# Side-chain recognition between a nanobody and SoxY

The target is the thiosulfate oxidation carrier protein SoxY from Hyphomicrobium.

Target sequence: MLDRRTFLLHASAAAALMVLLDGVRAEAAAEESAEFKASLEALLGKATPQEAGLMLDLPESVDNGDYVPVALAVDSSMTPESYVEAVHLLSTANPRAAVATFRFTLLSGKARVTSRMRLAKTQDVVAIAELSDGRILMTRRKVDVKVGGCGI

Starting nanobody, numbered sequentially along the chain: QVQLQESGGGLVQPGGSLRLSCAASGFTFKYYFMSWVRQAPGEGREWVSFILPRTGSGRYADSVKGRFTIARDNVKNTLYLLMDSLKSDDTAVYYCAKLGSSGDEDDRDYWGQGTQVTVSS

A model of the two together, with the target as the first chain:
């Protein structure tokens, strides 16, 4: 979370009234797991990911992490010349980082998915798309989770 | 059952503006990608735009980018297309669509009856 110590505007004269505040806190994402970092590195390889062309639709907050709606779309014509091979969803803090992989063929004709996922706690969700021309697209969203889901 | 009812079409001069609406019922509107598709006389259907379910981010065909805006109201279950700087090439029947996706038991697309837009030349 925050590794910074308190740097509030509150001068030393106010110290007696202050519980040392670590600053104003928003709901912080959990630390990224080692499994997430390894999974991300394995998927990216040497590629520099591009954000444009991959859309990830997640709620900002959910009460129940067992049922998190997710939608995604990739800007692709889905032709032999250019199509989406796969989209991976990674969680940064679930017990298993790899939440789902959606594989596409030209027969599917669609570069969009509506589904659900489980999130154990407040964290980021990272989507990574592999395109037929070797491009990697990547985007990320934070989801605040009040009651964690357990699962894969 | 899925019902989509378009409205707001009409006759406009080049450079004019229109706002199309699509009233949706029979499904949980906020969970689905929605789209506008158009068909000019004697032509196949042309994708115009789609919009994500919750965040409302949209994508556009190159022919309309910068002139058209897709929007949705998930409280009123209504899809919109705001069309500016209309050209004669935009003359078509415009259809509202509920898009299927791989995560659904029913992955079919559903379309409305359409609304006519005519841009006089």
């Amino acid at each position: 979370m925050l590794d910074r110590r308190t740097f509030l505007l509150h001068a030393s004269a106010a110290a007696a009234l202050m519980v040392l505040l670590d600053g104003v806190r928003a709901e912080a994402a959990a630390e990224e797991s080692a499994e997430f970092k390894a999974s991300l590195e394995a998927l990216l390889g040497k590629a520099t990911p591009q954000e444009a062309g991959l859309m990830l639709d997640l709620p900002e907050s959910v009460d129940n992490g067992d049922y998190v709606p997710v939608a995604l779309a990739v800007d692709s014509s889905m032709t032999p010349e250019s199509y989406v091979e796969a989209v991976h969803l990674l969680s940064t803090a679930n017990p298993r980082a790899a939440v789902a992989t959606f594989r596409f063929t030209l027969l599917s004709g669609k570069a969009r998915v509506t589904s659900r996922m489980r999130l154990a706690k407040t964290q980021d969700v990272v989507a990574i798309a592999e395109l037929s021309d070797g491009r990697i697209l990547m985007t990320r969203r934070k989801v605040d989770v009040k009651v964690g889901g357990c699962g894969i | 059952q899925v019902q989509l009812q378009e409205s707001g079409g009409g006759l406009v001069q080049p450079g004019g503006s229109l706002r199309l609406s699509c009233a949706a019922s029979g499904f949980t509107f906020k969970y689905y990608f929605m789209s506008w598709v158009r068909q000019a006389p004697g032509e196949g259907r042309e994708w115009v735009s789609f919009i994500l379910p919750r965040t409302g981010s949209g994508r556009y065909a190159d022919s309309v980018k910068g002139r058209f805006t897709i929007a949705r109201d998930n409280v009123k279950n209504t899809l919109y297309l705001l069309m500016d700087s209309l050209k004669s090439d935009d003359t078509a029947v415009y259809y509202c669509a509920k898009l299927g996706s791989s995560g659904d038991e029913d992955d079919r697309d559903y379309w409305g009856q359409g609304t006519q837009v005519t841009v006089s030349s």

None of these binders has been made or assayed, and all structures and effects on binding are predictions.

## Side chains of CDR2 and CDR3

The first mutant changes R to Y at position 59, in the binder's CDR2, and is predicted to destabilize the complex. A flexible cation gives way to a neutral aromatic ring. Neither the starting nanobody nor the mutant can be placed reliably on SoxY, so no contact explains the result. The starting sequence remains the working design.

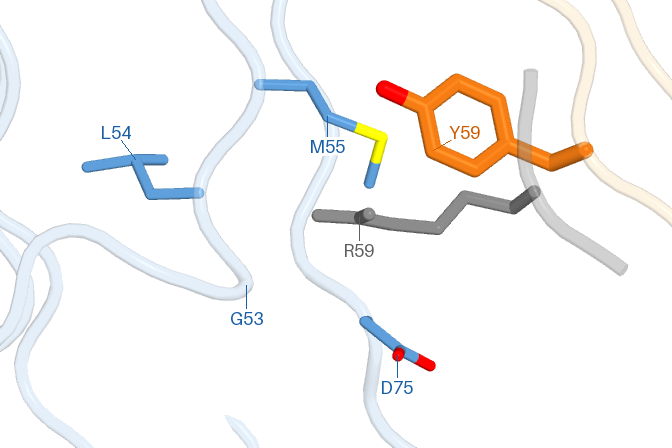
R to Y at binder position 59, with the old side chain in gray, the new one in orange, and target G53, L54, M55 and D75 in blue. Dashes in these pictures mark polar contacts in a single prediction; some don't hold up in repeat predictions, and the text doesn't count them.

Changing L to N at position 52, also in CDR2, is predicted to destabilize the complex and is not kept. The two side chains are similar in size, so the loss of hydrophobic character may matter, though the binding geometry is too uncertain to confirm this.

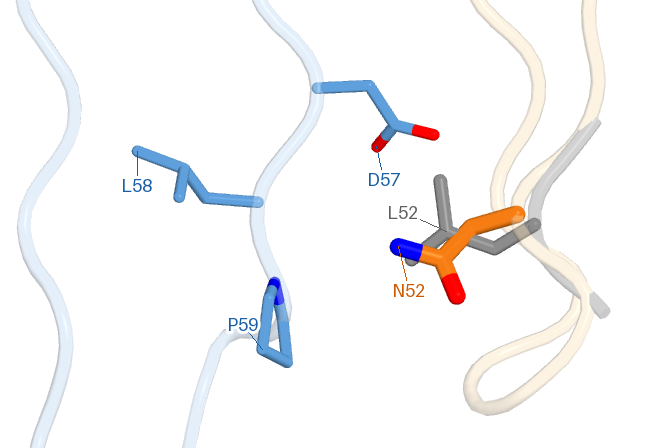
L to N at position 52, with the old binder laid onto the new pose beside target D57, L58 and P59.

In CDR3, G to D at position 100 leaves the predicted stability about the same. The substitution adds a charge and restricts the backbone, but the nanobody still has no well-defined placement. The working design keeps glycine.

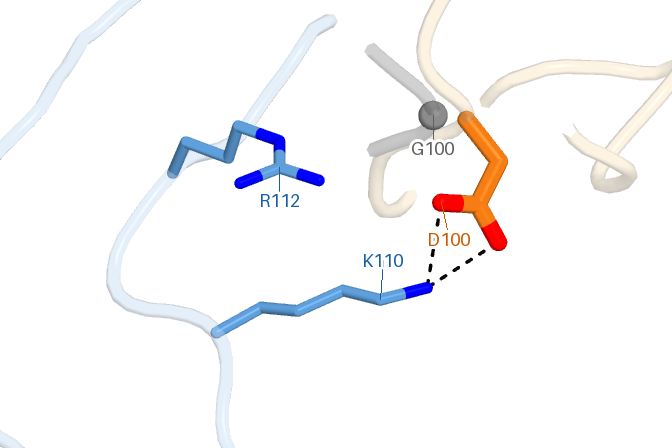
G to D at binder position 100, with target K110 and R112.

Replacing P with N at position 53 is predicted to destabilize the complex, so proline stays. Its ring may help shape CDR2, an inference from general chemistry alone, since neither version docks convincingly.

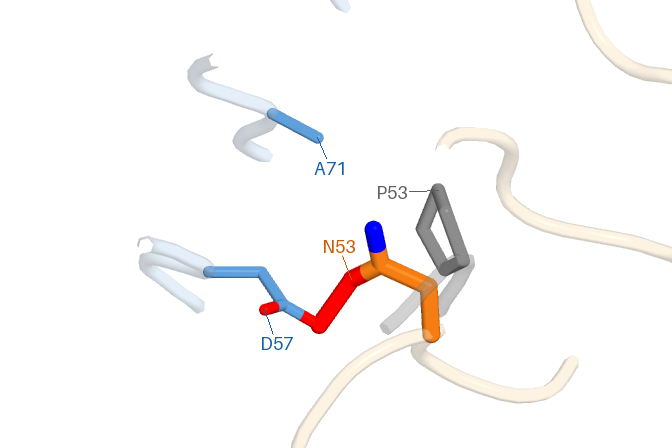
P to N at binder position 53, with target D57 and A71.

## Across the three binding loops

The next mutant combines F to N at position 33 in CDR1 with G to N at position 58 in CDR2. Together they are predicted to destabilize the complex, and both are dropped. One removes an aromatic surface and the other reduces backbone freedom, but their effects cannot be separated or traced to dependable contacts.

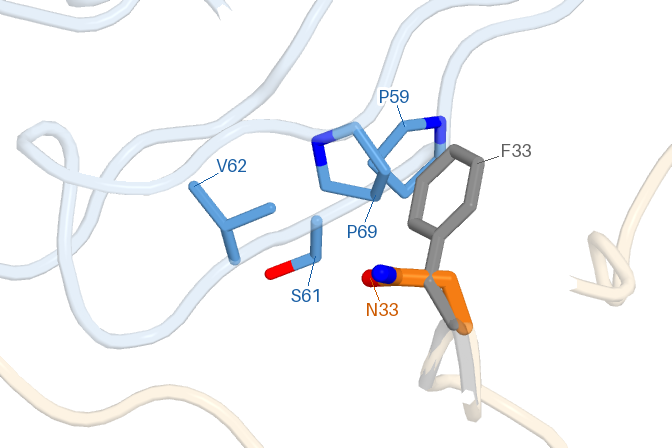
F to N at position 33, with the old binder laid onto the new pose beside target P59, S61, V62 and P69.

With T to R at position 55, the prediction is a less stable complex. A short hydroxyl-bearing side chain in CDR2 becomes long and positively charged. What either one touches is unresolved at this stage, and threonine is retained.

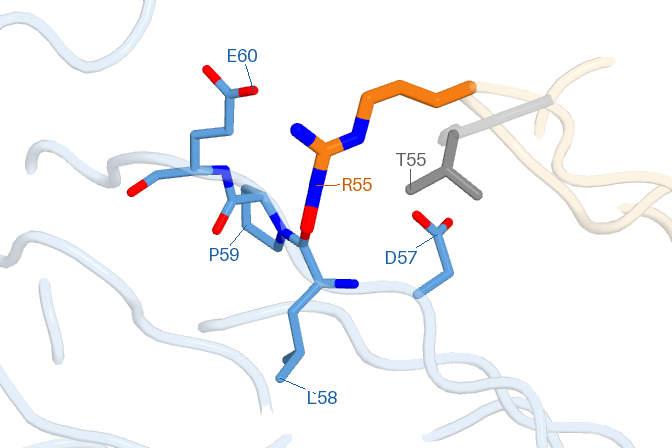
T to R at binder position 55, with target D57, L58, P59 and E60.

Two CDR3 substitutions, S to P at position 101 and D to W at position 109, are jointly predicted to destabilize the complex. They constrain the loop and exchange a carboxylate for a bulky indole. The uncertain structure does not show which matters, and neither is carried forward.

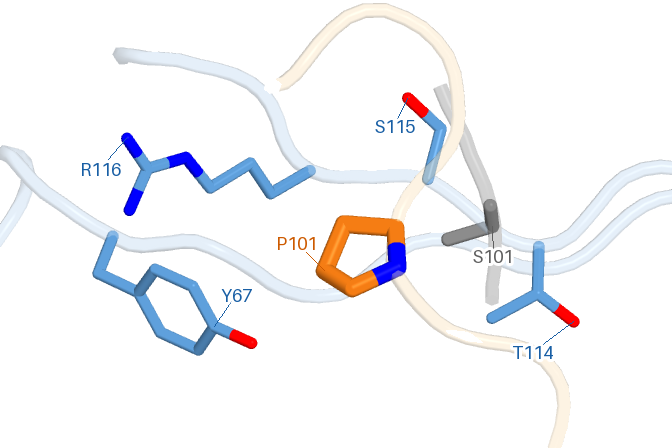
S to P at position 101, with the old binder laid onto the new pose beside target Y67, T114, S115 and R116.

Exchanging R for K at position 54 in CDR2 is predicted to destabilize the complex, and arginine stays. Both residues are cationic, so the difference presumably lies in shape or hydrogen bonding, although no trustworthy contacts are available to say.

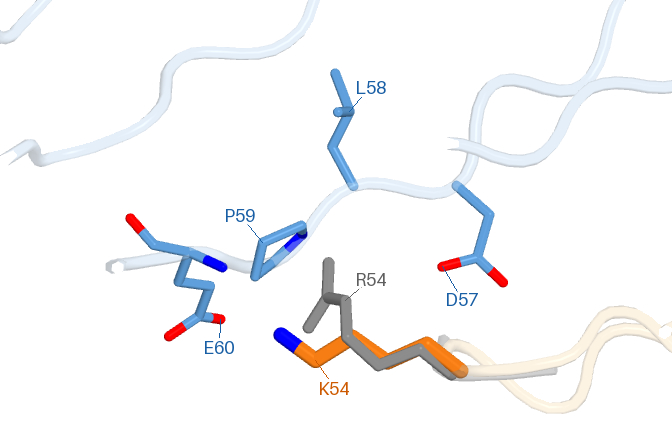
R to K at binder position 54, with target D57, L58, P59 and E60.

## The CDR1 aromatics and the neighbouring loops

Pairing Y to F at position 31 in CDR1 with L to Y at position 52 in CDR2 is predicted to destabilize the complex. The first substitution removes a hydroxyl and keeps the ring, while the second introduces a larger, aromatic side chain. The binding mode remains unclear, and the pair is set aside without either being singled out.

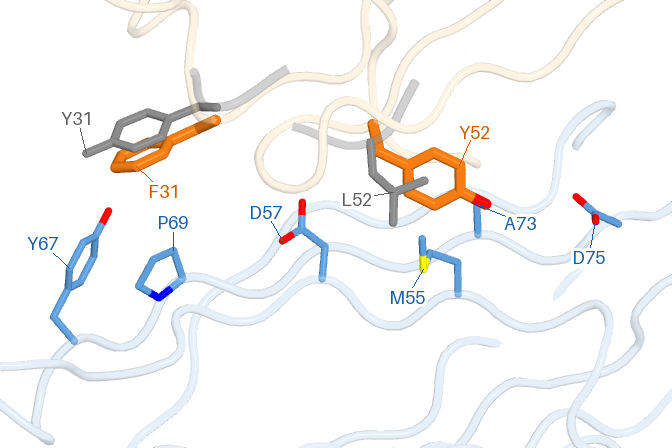
Y to F at binder position 31 and L to Y at position 52, with target M55, D57, Y67, P69, A73 and D75.

A mutant carrying F to L at position 33 and G to Q at position 100 is predicted to destabilize the complex. CDR1 keeps a hydrophobic residue but loses a ring, and CDR3 gains a polar side chain. With no settled orientation on SoxY, the cause stays open and the working design is unchanged.

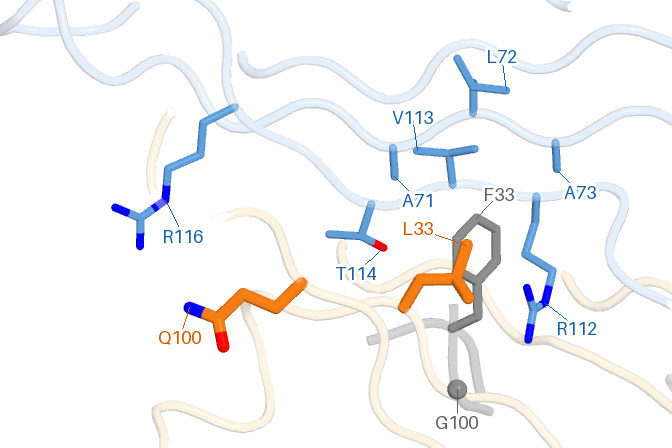
F to L at binder position 33 and G to Q at position 100, with target A71, L72, A73, R112, V113, T114 and R116.

For L to K at position 52, destabilization is predicted, again without a reliable placement. Leucine is kept. It has now fared better than both an amide and an amine in single substitutions, which suggests a preference for a nonpolar side chain.

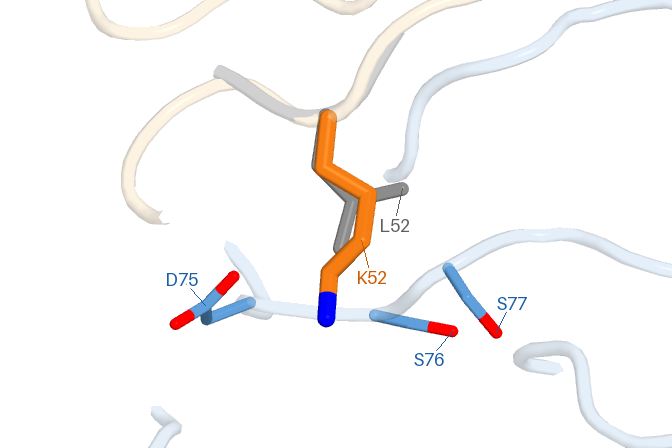
L to K at position 52, with the old binder laid onto the new pose beside target D75, S76 and S77.

Changing Y to D at position 31 is predicted to stabilize the complex. The nanobody now takes up a defined position against the target's strands, with binder D31 just grazing target P69 and T114. Such light contact hardly explains the gain. One possibility is that a small polar residue fits where the tyrosine ring was an obstacle. This mutant becomes the working design.

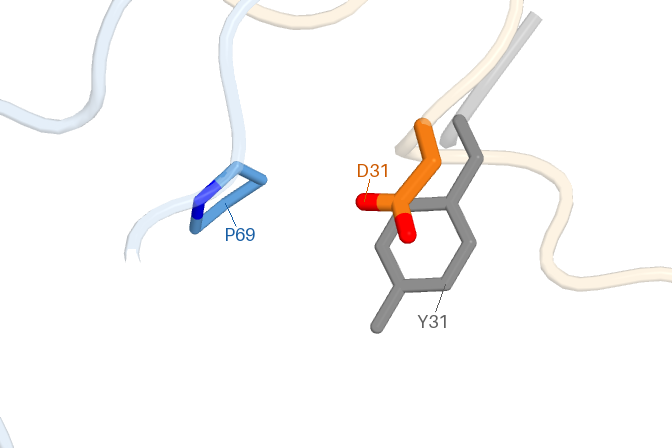
Y to D at binder position 31, with target P69.

## The target strands around R112 and D57

Made in the working design that carries D31, G to D at position 100 is predicted to destabilize the complex severely. Binder G100 hydrogen-bonds through its backbone to target R112, whereas the aspartate mutant no longer docks in a dependable way. An acid might seem a natural partner for arginine, but this close backbone approach may need glycine's small size or flexibility. The same substitution probably made little difference earlier because there was no defined interface to disrupt. Glycine stays.

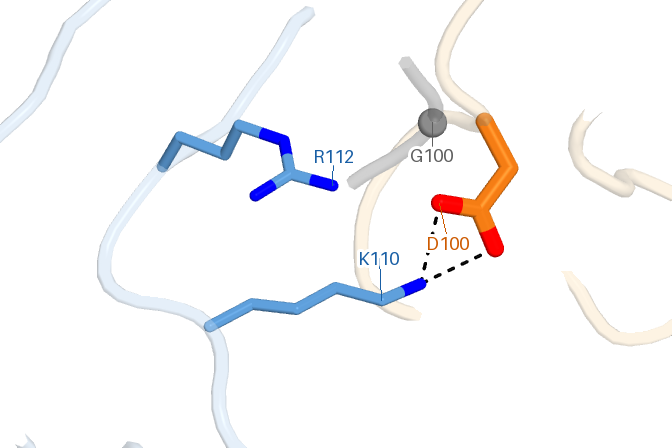
G to D at binder position 100, with target K110 and R112.

A large destabilization is predicted for P to V at position 53. The proline rests against target D57 and A71, and with valine the placement of the whole binder becomes uncertain. Since polar asparagine and nonpolar valine both fall short, the useful property is probably the ring and the backbone shape it imposes. The working design retains P53.

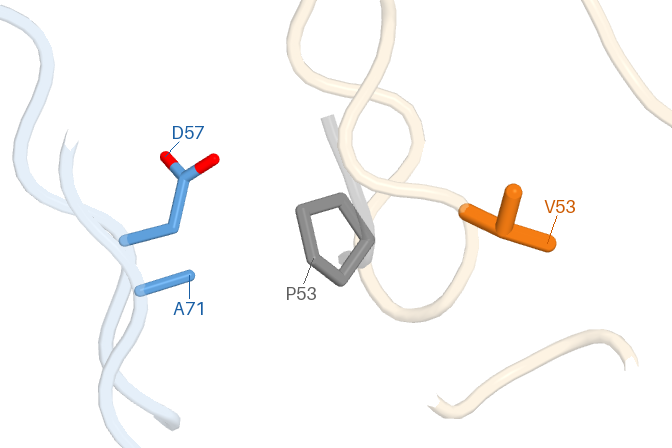
P to V at binder position 53, with target D57 and A71.

Substituting R to I at position 54 is predicted to stabilize the complex greatly. Arginine lies against target P59 and P69 while its backbone hydrogen-bonds to target D57. Isoleucine preserves these interactions and extends the packing to target D57, V70 and A71. A compact, branched hydrocarbon appears to suit this largely nonpolar patch better than a long cation does.

The rest of the interface adjusts as well. The backbone of binder D31 gains a hydrogen bond to target T114, while binder L52 loses its packing against target M55, binder P53 loses its packing against target D57, and binder R59 gives up a salt bridge with target D75. The gains evidently outweigh these losses, and I54 joins the working design.

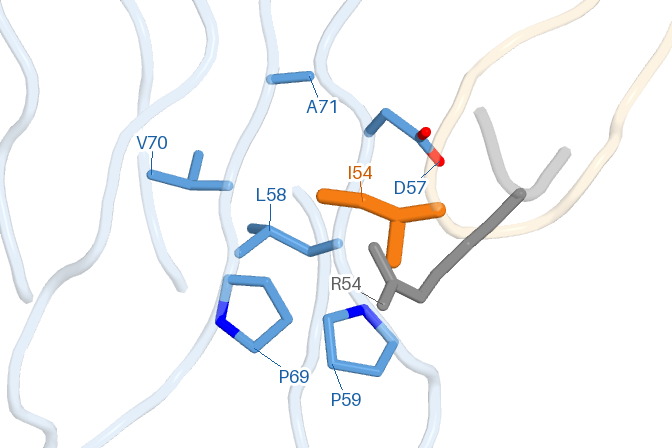
R to I at binder position 54, with target D57, L58, P59, P69, V70 and A71.

Going from I to N at position 54 is predicted to destabilize the complex sharply. Asparagine keeps the backbone hydrogen bond and adds hydrogen bonds to both the side chain and backbone of target D57. Elsewhere, binder F33 gains contact with target T114. However, N54 lies only against target D57 and P69, giving up P59, V70 and A71. Polar groups must shed water to pair up, and the new bonds seem a poor trade for nonpolar coverage. Isoleucine is retained.

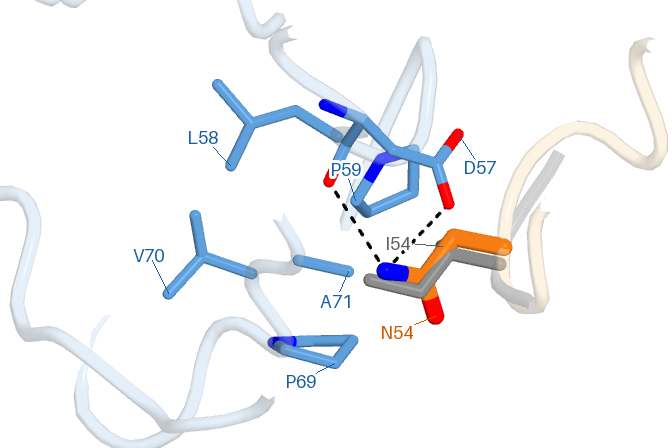
I to N at binder position 54, with target D57, L58, P59, P69, V70 and A71.

The mutant with L to R at position 52 is predicted to form a much less stable complex. Both side chains lean on target D57, but arginine forms no salt bridge with it and brings its charge close to target R141. Repulsion may add to the penalty, although the earlier loss with neutral asparagine points to a broader preference for an aliphatic residue. Leucine stays.

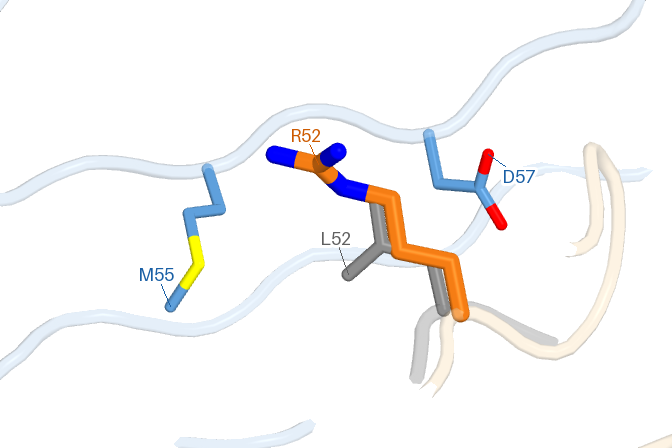
L to R at binder position 52, with target M55 and D57.

## The middle of CDR3

Together, S to D at position 101 and G to Y at position 103 are predicted to stabilize the complex. Beforehand, binder S101 only brushes target R112 and T114, and binder G103 has no persistent partner. Afterwards, D101 sits against target V113 and hydrogen-bonds to the backbone of target T114. Binder Y103 meets target F102, F104 and V113 and hydrogen-bonds to the backbone of target R103.

Tyrosine plausibly suits this site because it offers both a ring for the hydrophobic surface and a polar group for the backbone. Neither substitution is examined alone, so the credit belongs to the pair, and both enter the working design.

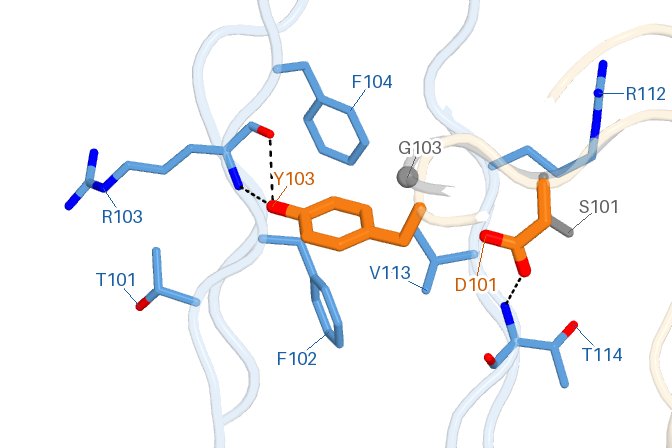
S to D at binder position 101 and G to Y at position 103, with target T101, F102, R103, F104, R112, V113 and T114.

## The assembled interface

The best design overall carries D31, I54, D101 and Y103. Its interface is modelled with confidence, and its complex is predicted to be far more stable than that of the starting nanobody.

Final sequence: QVQLQESGGGLVQPGGSLRLSCAASGFTFKDYFMSWVRQAPGEGREWVSFILPITGSGRYADSVKGRFTIARDNVKNTLYLLMDSLKSDDTAVYYCAKLGDSYDEDDRDYWGQGTQVTVSS

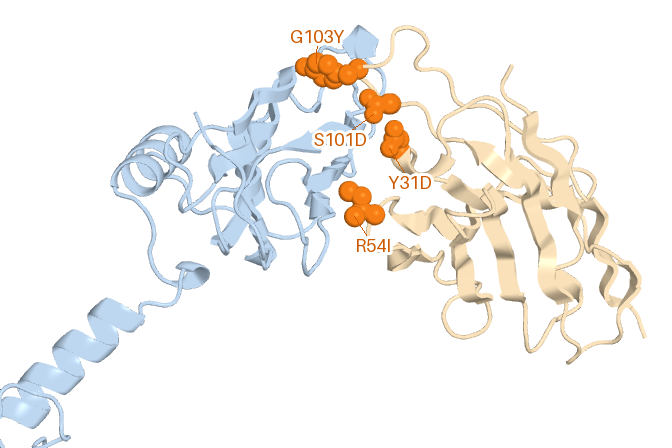
The whole final complex, with the target in pale blue, the binder in pale orange and the side chains that differ from the start as orange spheres.

In CDR2, the predictions favor compact nonpolar side chains around a polar anchor at target D57. Binder I54 covers target P59, P69, V70 and A71, supported by P53 on A71 and L52 on D57. Binder T55 and the backbone of I54 supply hydrogen bonds to D57, and binder F50 covers target M55. In CDR1, aspartate is favored over tyrosine at position 31, while F33 spans target A71, L72, A73 and R112.

In CDR3, the predictions favor a close approach to the target strand from R112 to T114. Glycine at position 100 and serine at 102 hydrogen-bond to target R112, which also meets binder L99 and forms a salt bridge with binder D109. Aspartate at 101 and tyrosine at 103, taken together, add bonds to the target backbone and coverage of target F102, F104 and V113.

The predictions disfavor polar or cationic residues at binder positions 52 and 54, arginine at 55, loss of the proline at 53, and aspartate at 100 once the interface is defined. They also argue against trading the nonpolar packing at position 54 for extra hydrogen bonds.